Client: The target is the phosphohistidine phosphatase SixA from Micavibrio aeruginosavorus, and the surface our binder covers is a patch of helix faces and the loops beside them. The binder is a minibinder of 74 residues.
Target sequence: MRQLYILRHAQAASPQGVDDKHRPLTRQGLADARALGQLMDRMEYKPDYILCSPARRTRQTLAKIQETLGQETPVGYANGLYFATTGQLYDHIKRVDSKYRNIMLVSHNPSVHGLARFLTGLGQPDLLMLLELDYRECTMAALDCPIDSWASLLPAQCDLKNLLIPGKDFRGDVID
Starting binder sequence: MEELKKKLEKILEKFKKKLEKAKKSGSKGAIQFQNVYRRGKKNYKKWGNYSEEQLKTKLEELILQFSALEESEK

Folding the sequences together gives this model.
Amino acid sequence: MRQLYILRHAQAASPQGVDDKHRPLTRQGLADARALGQLMDRMEYKPDYILCSPARRTRQTLAKIQETLGQETPVGYANGLYFATTGQLYDHIKRVDSKYRNIMLVSHNPSVHGLARFLTGLGQPDLLMLLELDYRECTMAALDCPIDSWASLLPAQCDLKNLLIPGKDFRGDVID
Amino acid sequence: MEELKKKLEKILEKFKKKLEKAKKSGSKGAIQFQNVYRRGKKNYKKWGNYSEEQLKTKLEELILQFSALEESEK
Repeated sequence: MRQLYILRHAQAASPQGVDDKHRPLTRQGLADARALGQLMDRMEYKPDYILCSPARRTRQTLAKIQETLGQETPVGYANGLYFATTGQLYDHIKRVDSKYRNIMLVSHNPSVHGLARFLTGLGQPDLLMLLELDYRECTMAALDCPIDSWASLLPAQCDLKNLLIPGKDFRGDVID
Repeated sequence: MEELKKKLEKILEKFKKKLEKAKKSGSKGAIQFQNVYRRGKKNYKKWGNYSEEQLKTKLEELILQFSALEESEK
């Protein structure tokens, strides 16, 4: 049994004069990412490898999560994750070395939402319904994948064990 | 719009046929074809409210799932 965590970056700002790749997180986005990291630690959702898009907002999201998880995890940055389609994300997952058993992907919509739907075969009805609706910023799906290697991952093979939604399952505290 | 709905129906029918063959042979792929088919059928009623872009996205997802599952049978 392997674990796959699919994370959409936290809330990002669109400041004037900043191109898309360099858009930073908002104060709320930083707080949400920290709260998600604390929740992941309490739930023992602990990846041993991370695929992360090189965009500023995905890097900032990951940095806040790593502050609260309490361990350093190897990270693979790939330019191909920035504008990846669902199929390209799937290919990236399948190429992960099988020595890594629990991996997290940090990337962008619409493809992370698509990937979570693409890989999910079973789950509690309420979670499946929520997954179909949307995948707001800082949402993480936790999938149980009954596979012996990442290369053997198939569509609709995974069990959706959890869908952590900011404002529903956690919320970052912003001090103003 | 109606053309996209017809294509969605066709791809779901392909999943159903694969599922029926897999049930007769007892192959391992039956579970994944079943999972996709059942979720597609359950959501089909809701597709009437989808935009053209949402329908295209669903069609692309189903085609990709089918292709990957079919390739895994080789």
What does that patch look like, and how does the binder meet it?

Consultant: It is mixed. The target's R117 and E132 bring opposite charges, F118, M129 and L133 are greasy, and the loops add G121, L122, L154, P155 and A156. Two binder helices do most of the work. On helix 2, Q32 touches Q157, N35 sits against G121 and L122 and hydrogen-bonds to the backbone of A156, and R39 pairs with E132 while hydrogen-bonding to the backbone of R117 and T120. On helix 3, K58 pairs with E132, E61 pairs with R117, L64 covers F118, Q65 hydrogen-bonds to the backbone of F118, and A68 and L69 rest on P155. Every structure and every binding effect discussed here is computed; none has been measured.

Client: This starting design is the reference, then. What happens with E61I and Q65A together?

Consultant: The mutant is predicted to bind far worse. I61 trades the salt bridge to R117 for contacts with G114, R117 and F118. A65 still touches F118 and P155 but loses the hydrogen bond to the backbone of F118, as alanine has no polar group to make it. N35, on the other helix, also loses its contacts. The pair can't say which mutation costs more. The reference stays.

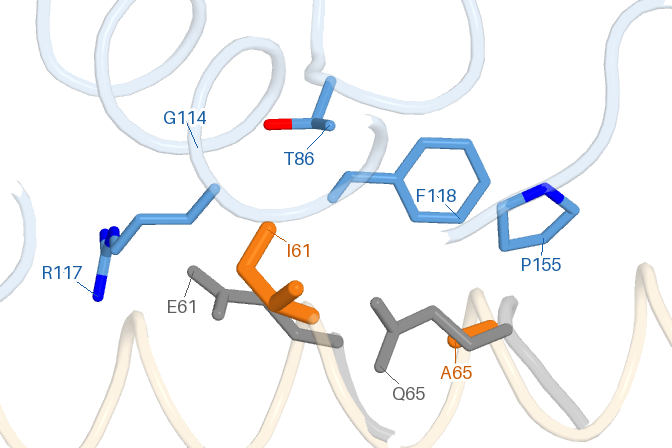
E61I and Q65A beside the target's T86, G114, R117, F118 and P155, with old side chains gray, new ones orange and target residues blue. Throughout, dashed lines are the polar contacts of just the one model drawn; the description keeps to bonds found in a majority of the models.

Client: And L64E with Q65G?

Consultant: The predicted effect is strongly negative. L64 covers F118 in the reference, and Q65 holds the backbone of F118 while touching P155. In the mutant the model settles on no reliable placement for either residue, so there are no new contacts to read. A likely factor is that a charged glutamate is a poor partner for the aromatic F118, but glycine also removes a whole side chain, and the two effects can't be separated. The reference is unchanged.

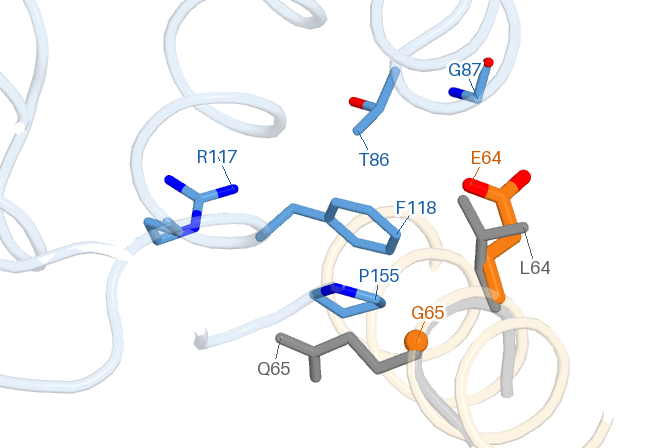
L64E and Q65G, drawn with T86, G87, R117, F118 and P155 of the target.

Client: L69V is a much smaller change, one greasy side chain for another. Does it matter?

Consultant: It comes out far behind in the prediction. L69 rests on P155 near the end of the interface, and with valine the model no longer places the residue with confidence. Valine is smaller, so it may fill the space beside P155 less well. This mutation stands alone, so the loss belongs to it. We keep leucine.

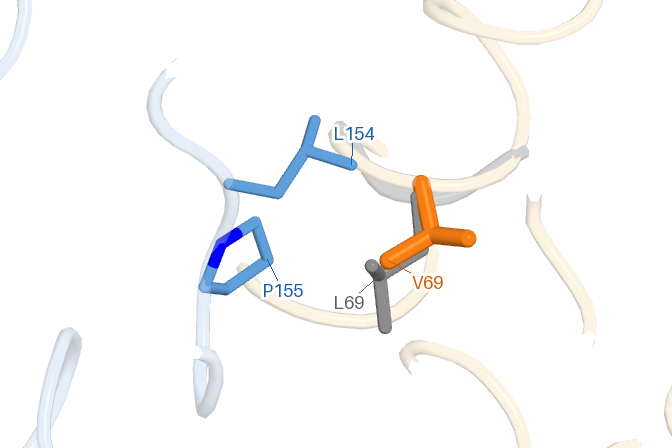
L69V near the target's L154 and P155.

Client: What about N43Y together with E61Q?

Consultant: This mutant is a poorer predicted binder, by a plain margin. Y43 gains a hydrogen bond to E132, which N43 hardly reaches. Q61 still touches R117 and hydrogen-bonds to it, but a neutral glutamine can't form the salt bridge that E61 makes. R39 also loses its salt bridge with E132. Lost charge pairing is a reasonable suspect, though neither mutation can be blamed alone. The reference holds.

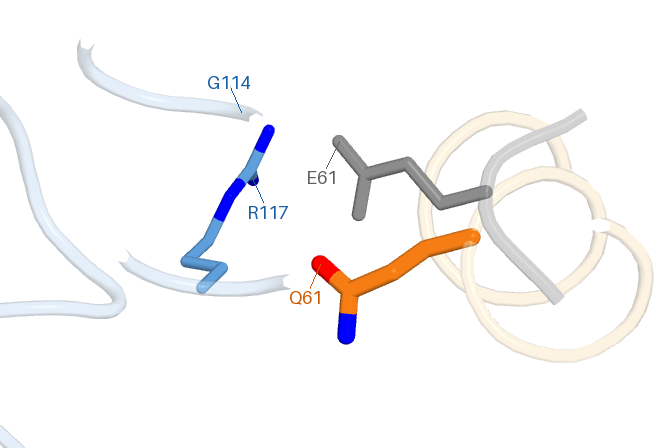
E61Q from this pair, facing G114 and R117 of the target.

Client: Then T57Q with E61Y, which puts an aromatic ring opposite R117?

Consultant: It is predicted to bind far worse. T57 has only slight contact with R117 in the reference, whereas E61 forms a salt bridge with it. The model finds no dependable position for Q57 or Y61. Tyrosine carries no negative charge to answer R117, which may contribute, but the mutations come as a pair. Neither is kept.

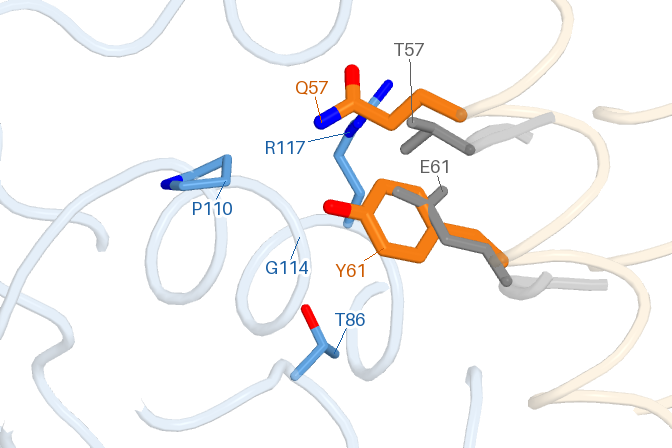
T57Q and E61Y, shown with T86, P110, G114 and R117 of the target.

Client: S72M reaches toward the target's L154 with a longer, greasier side chain. How does it do?

Consultant: The predicted effect is negative, and large. S72 hardly meets L154, while M72 lies directly against it. Judged by that contact alone, the mutant ought to gain, so the contacts don't explain the result. Serine stays in the reference.

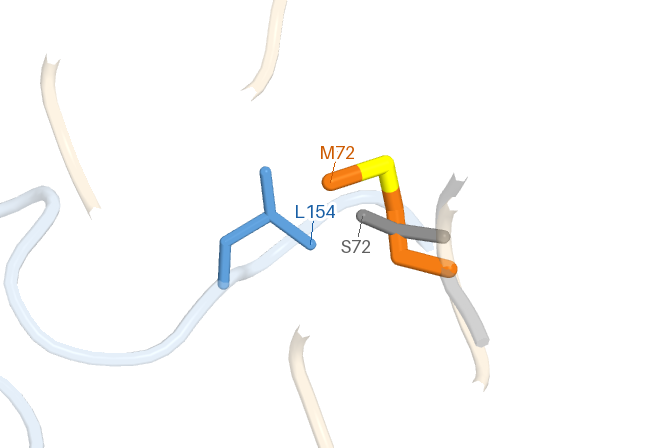
S72M next to L154 of the target.

Client: E61I appeared earlier beside Q65A. What does it do alone?

Consultant: It is roughly neutral in the prediction. I61 gives up the salt bridge with R117 but touches T86, G114, R117 and F118, and the new greasy contacts may offset the lost charge pair. Since E61I alone costs so little here, the heavy loss alongside Q65A points toward Q65A, or toward the combination. With no gain to justify a change, E61 stays.

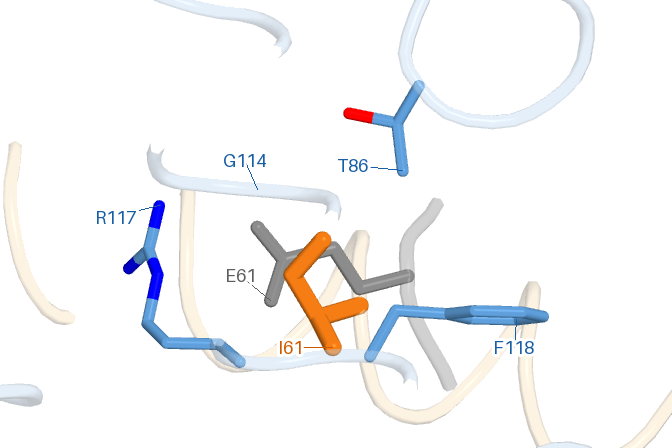
E61I on its own, with T86, G114, R117 and F118 of the target.

Client: Now helix 2: Q32R with R39M?

Consultant: The mutant falls far behind the reference in the prediction. R32 leaves Q157 for G121 and L122, displacing N35 from both and from its hydrogen bond to A156. M39 still touches E132, but an uncharged methionine can't keep the salt bridge, and the hydrogen bonds to the backbone of R117 and T120 go too. The whole binder also shifts on the target, so the loss can't be pinned on one residue. Both mutations are dropped.

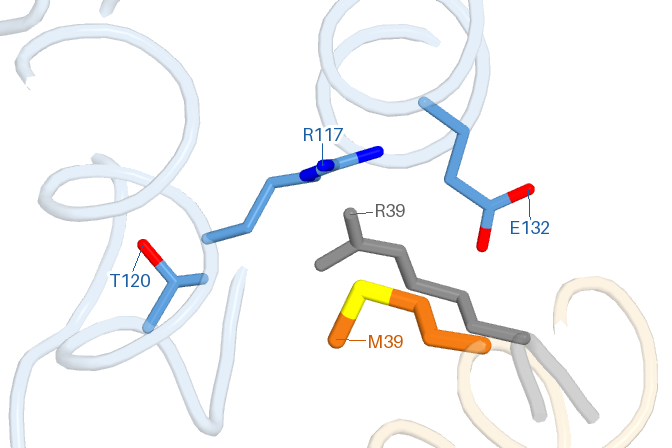
R39M from this pair, with the old binder laid onto the new pose, near R117, T120 and E132 of the target.

Client: And N35Y with Q65V?

Consultant: A much poorer predicted binder. N35 touches G121 and L122 and hydrogen-bonds to the backbone of A156; Q65 does a similar job at F118. The model places neither replacement reliably. Valine can't supply the side-chain hydrogen bond that Q65 makes, and tyrosine is far bulkier than asparagine, so either could be at fault. The reference carries on as before.

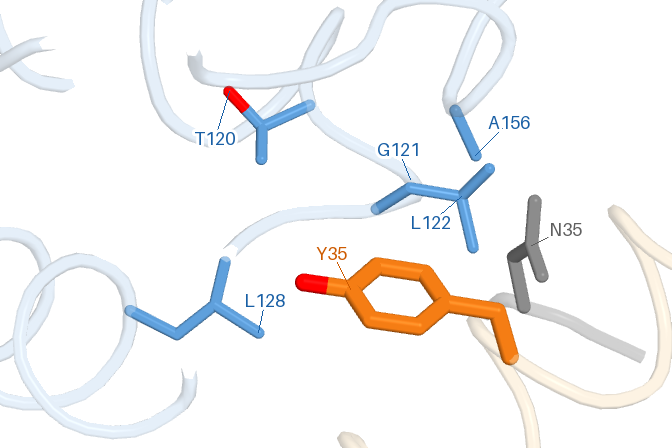
N35Y from this pair, around T120, G121, L122, L128 and A156 of the target.

Client: Q65R keeps a polar side chain at that position. Is that enough?

Consultant: No, it is predicted to bind far worse. Q65 hydrogen-bonds to the backbone of F118 and touches F118 and P155, while R65 has no trustworthy placement. Arginine is longer and positively charged, and R117 lies close by, so size and like charge may both count against it. As a single mutation, it shows that polarity alone doesn't satisfy this site. Glutamine remains.

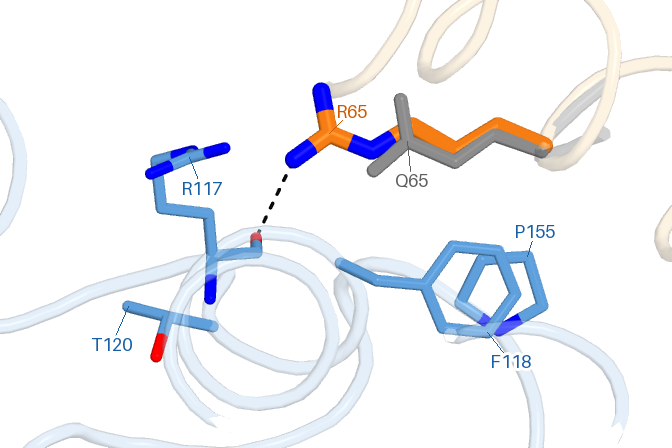
Q65R beside R117, F118, T120 and P155 of the target.

Client: What if R39 is simply cut back, as R39A?

Consultant: The mutant comes out behind, plainly though not drastically. R39 joins E132 through a salt bridge and holds the backbone of R117 and T120; A39 has no lasting contact with the target. Y50 picks up a hydrogen bond to E132, which evidently doesn't make up the difference. The loss of arginine's charge and reach is the likely cause. R39 stays.

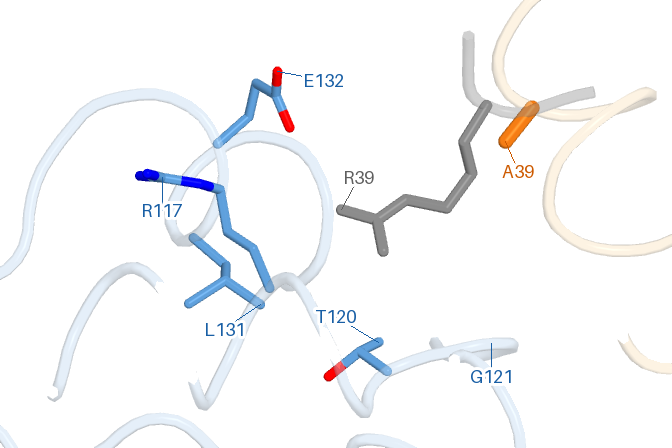
R39A, with R117, T120, G121, L131 and E132 of the target.

Client: A68V adds a little bulk over P155. Does it help?

Consultant: Yes, it is predicted to bind better. A68 touches only P155, while V68 reaches both P155 and Y90. The extra greasy surface probably suits this spot, and with no other mutation present the gain is its own. A68V is carried forward, so the reference now has V68.

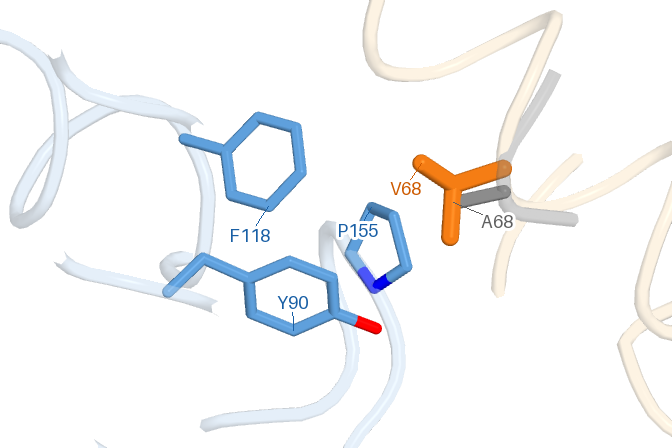
A68V with Y90, F118 and P155 of the target.

Client: On that new reference, what do N43I and Y50F do together?

Consultant: The mutant comes out ahead in the prediction. I43, like N43, only grazes E132. F50 changes more: Y50 has slight contact with E132, but F50 lies against M129, E132 and L133. K46 also gains contact with M129, and K58 a hydrogen bond to the backbone of E132, while R39 loses its hydrogen bond to T120. A ring without the hydroxyl plausibly suits greasy M129 and L133, though the pair doesn't prove which mutation matters. Both join V68 in the reference.

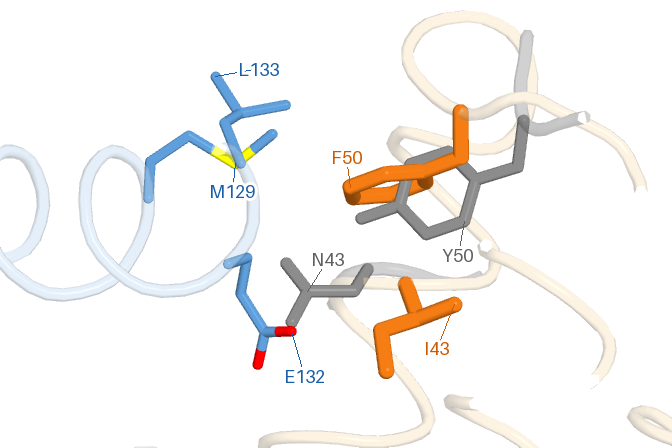
N43I and Y50F around M129, E132 and L133 of the target.

Client: R39K with L64F keeps the charge in one place and the grease in the other. Is that a safe swap?

Consultant: It is predicted to bind worse. K39 keeps the salt bridge with E132 and hydrogen-bonds to the backbone of R117. F64 still covers F118 and adds G87. On paper little is lost, so the contacts don't account for the drop, nor do they show which mutation causes it. R39 and L64 stay.

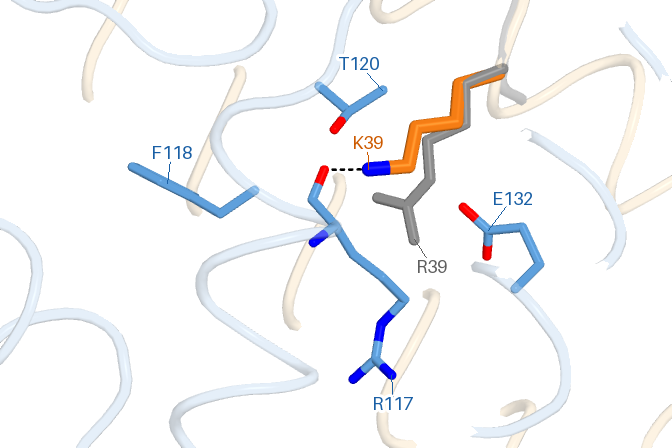
R39K from this pair, near R117, F118, T120 and E132 of the target.

Client: Does E61I behave differently on the improved reference?

Consultant: It does: the predicted effect is now strongly negative. I61 again swaps the salt bridge with R117 for contacts with T86, G114, R117 and F118. This time N35 loses L122 and K46 loses M129, which may be part of the cost. The contacts at position 61 itself look much as they did on the starting design, so they don't explain the change. E61 is kept.

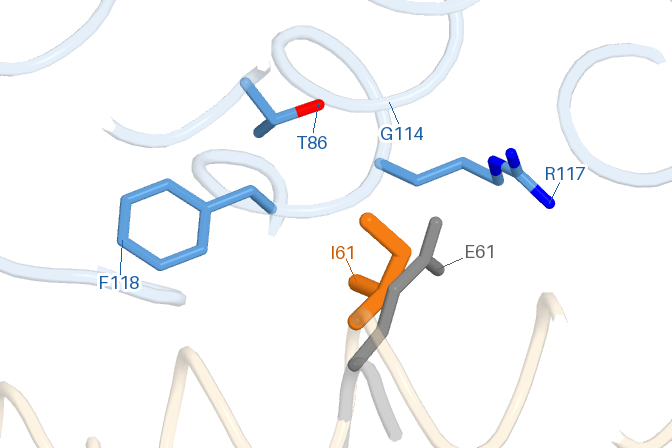
E61I on the improved reference, with T86, G114, R117 and F118 of the target.

Client: So which design stands as the best?

Consultant: The one carrying A68V, N43I and Y50F, which is predicted to bind far better than the starting design.
Final binder sequence: MEELKKKLEKILEKFKKKLEKAKKSGSKGAIQFQNVYRRGKKIYKKWGNFSEEQLKTKLEELILQFSVLEESEK

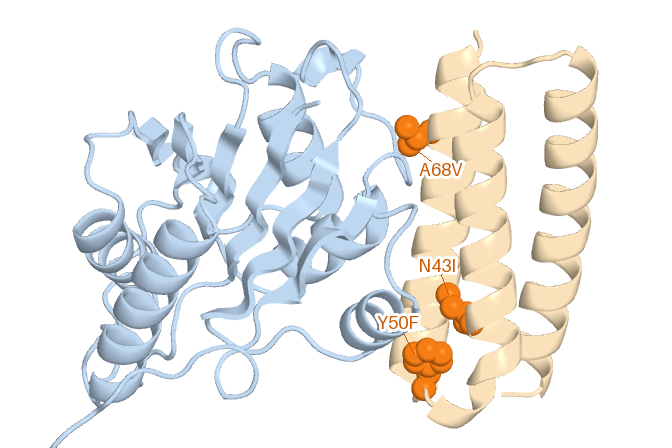
The whole final complex, with the target pale blue, the binder pale orange and the side chains that differ from the start as orange spheres.

Client: What does this target want from a binder?

Consultant: The predictions favor matching each part of the patch in kind.

Near P155, they favor leucine at 69 and valine at 68; trimming L69 is costly. Position 65 wants glutamine, whose side chain holds the backbone of F118. Arginine fails there alone, and alanine, glycine and valine all appear in losing pairs.

Across from E132, arginine at 39 is the best choice tried. Alanine is worse alone, while methionine and lysine lose in company. Across from R117, glutamate at 61 is the safest: isoleucine is neutral on the starting design but costly on the improved one.

A greasy residue at 64 suits F118, with leucine the best supported. Phenylalanine at 50 probably suits M129 and L133, though it is tested only with N43I. N35 is worth keeping for its hold on A156, with the caution that its one replacement is tested in a pair.

Avoid giving up charge partners or the glutamine at 65 for general greasiness, and don't trust an added contact by itself: S72M gains one at L154 and is still predicted to bind far worse.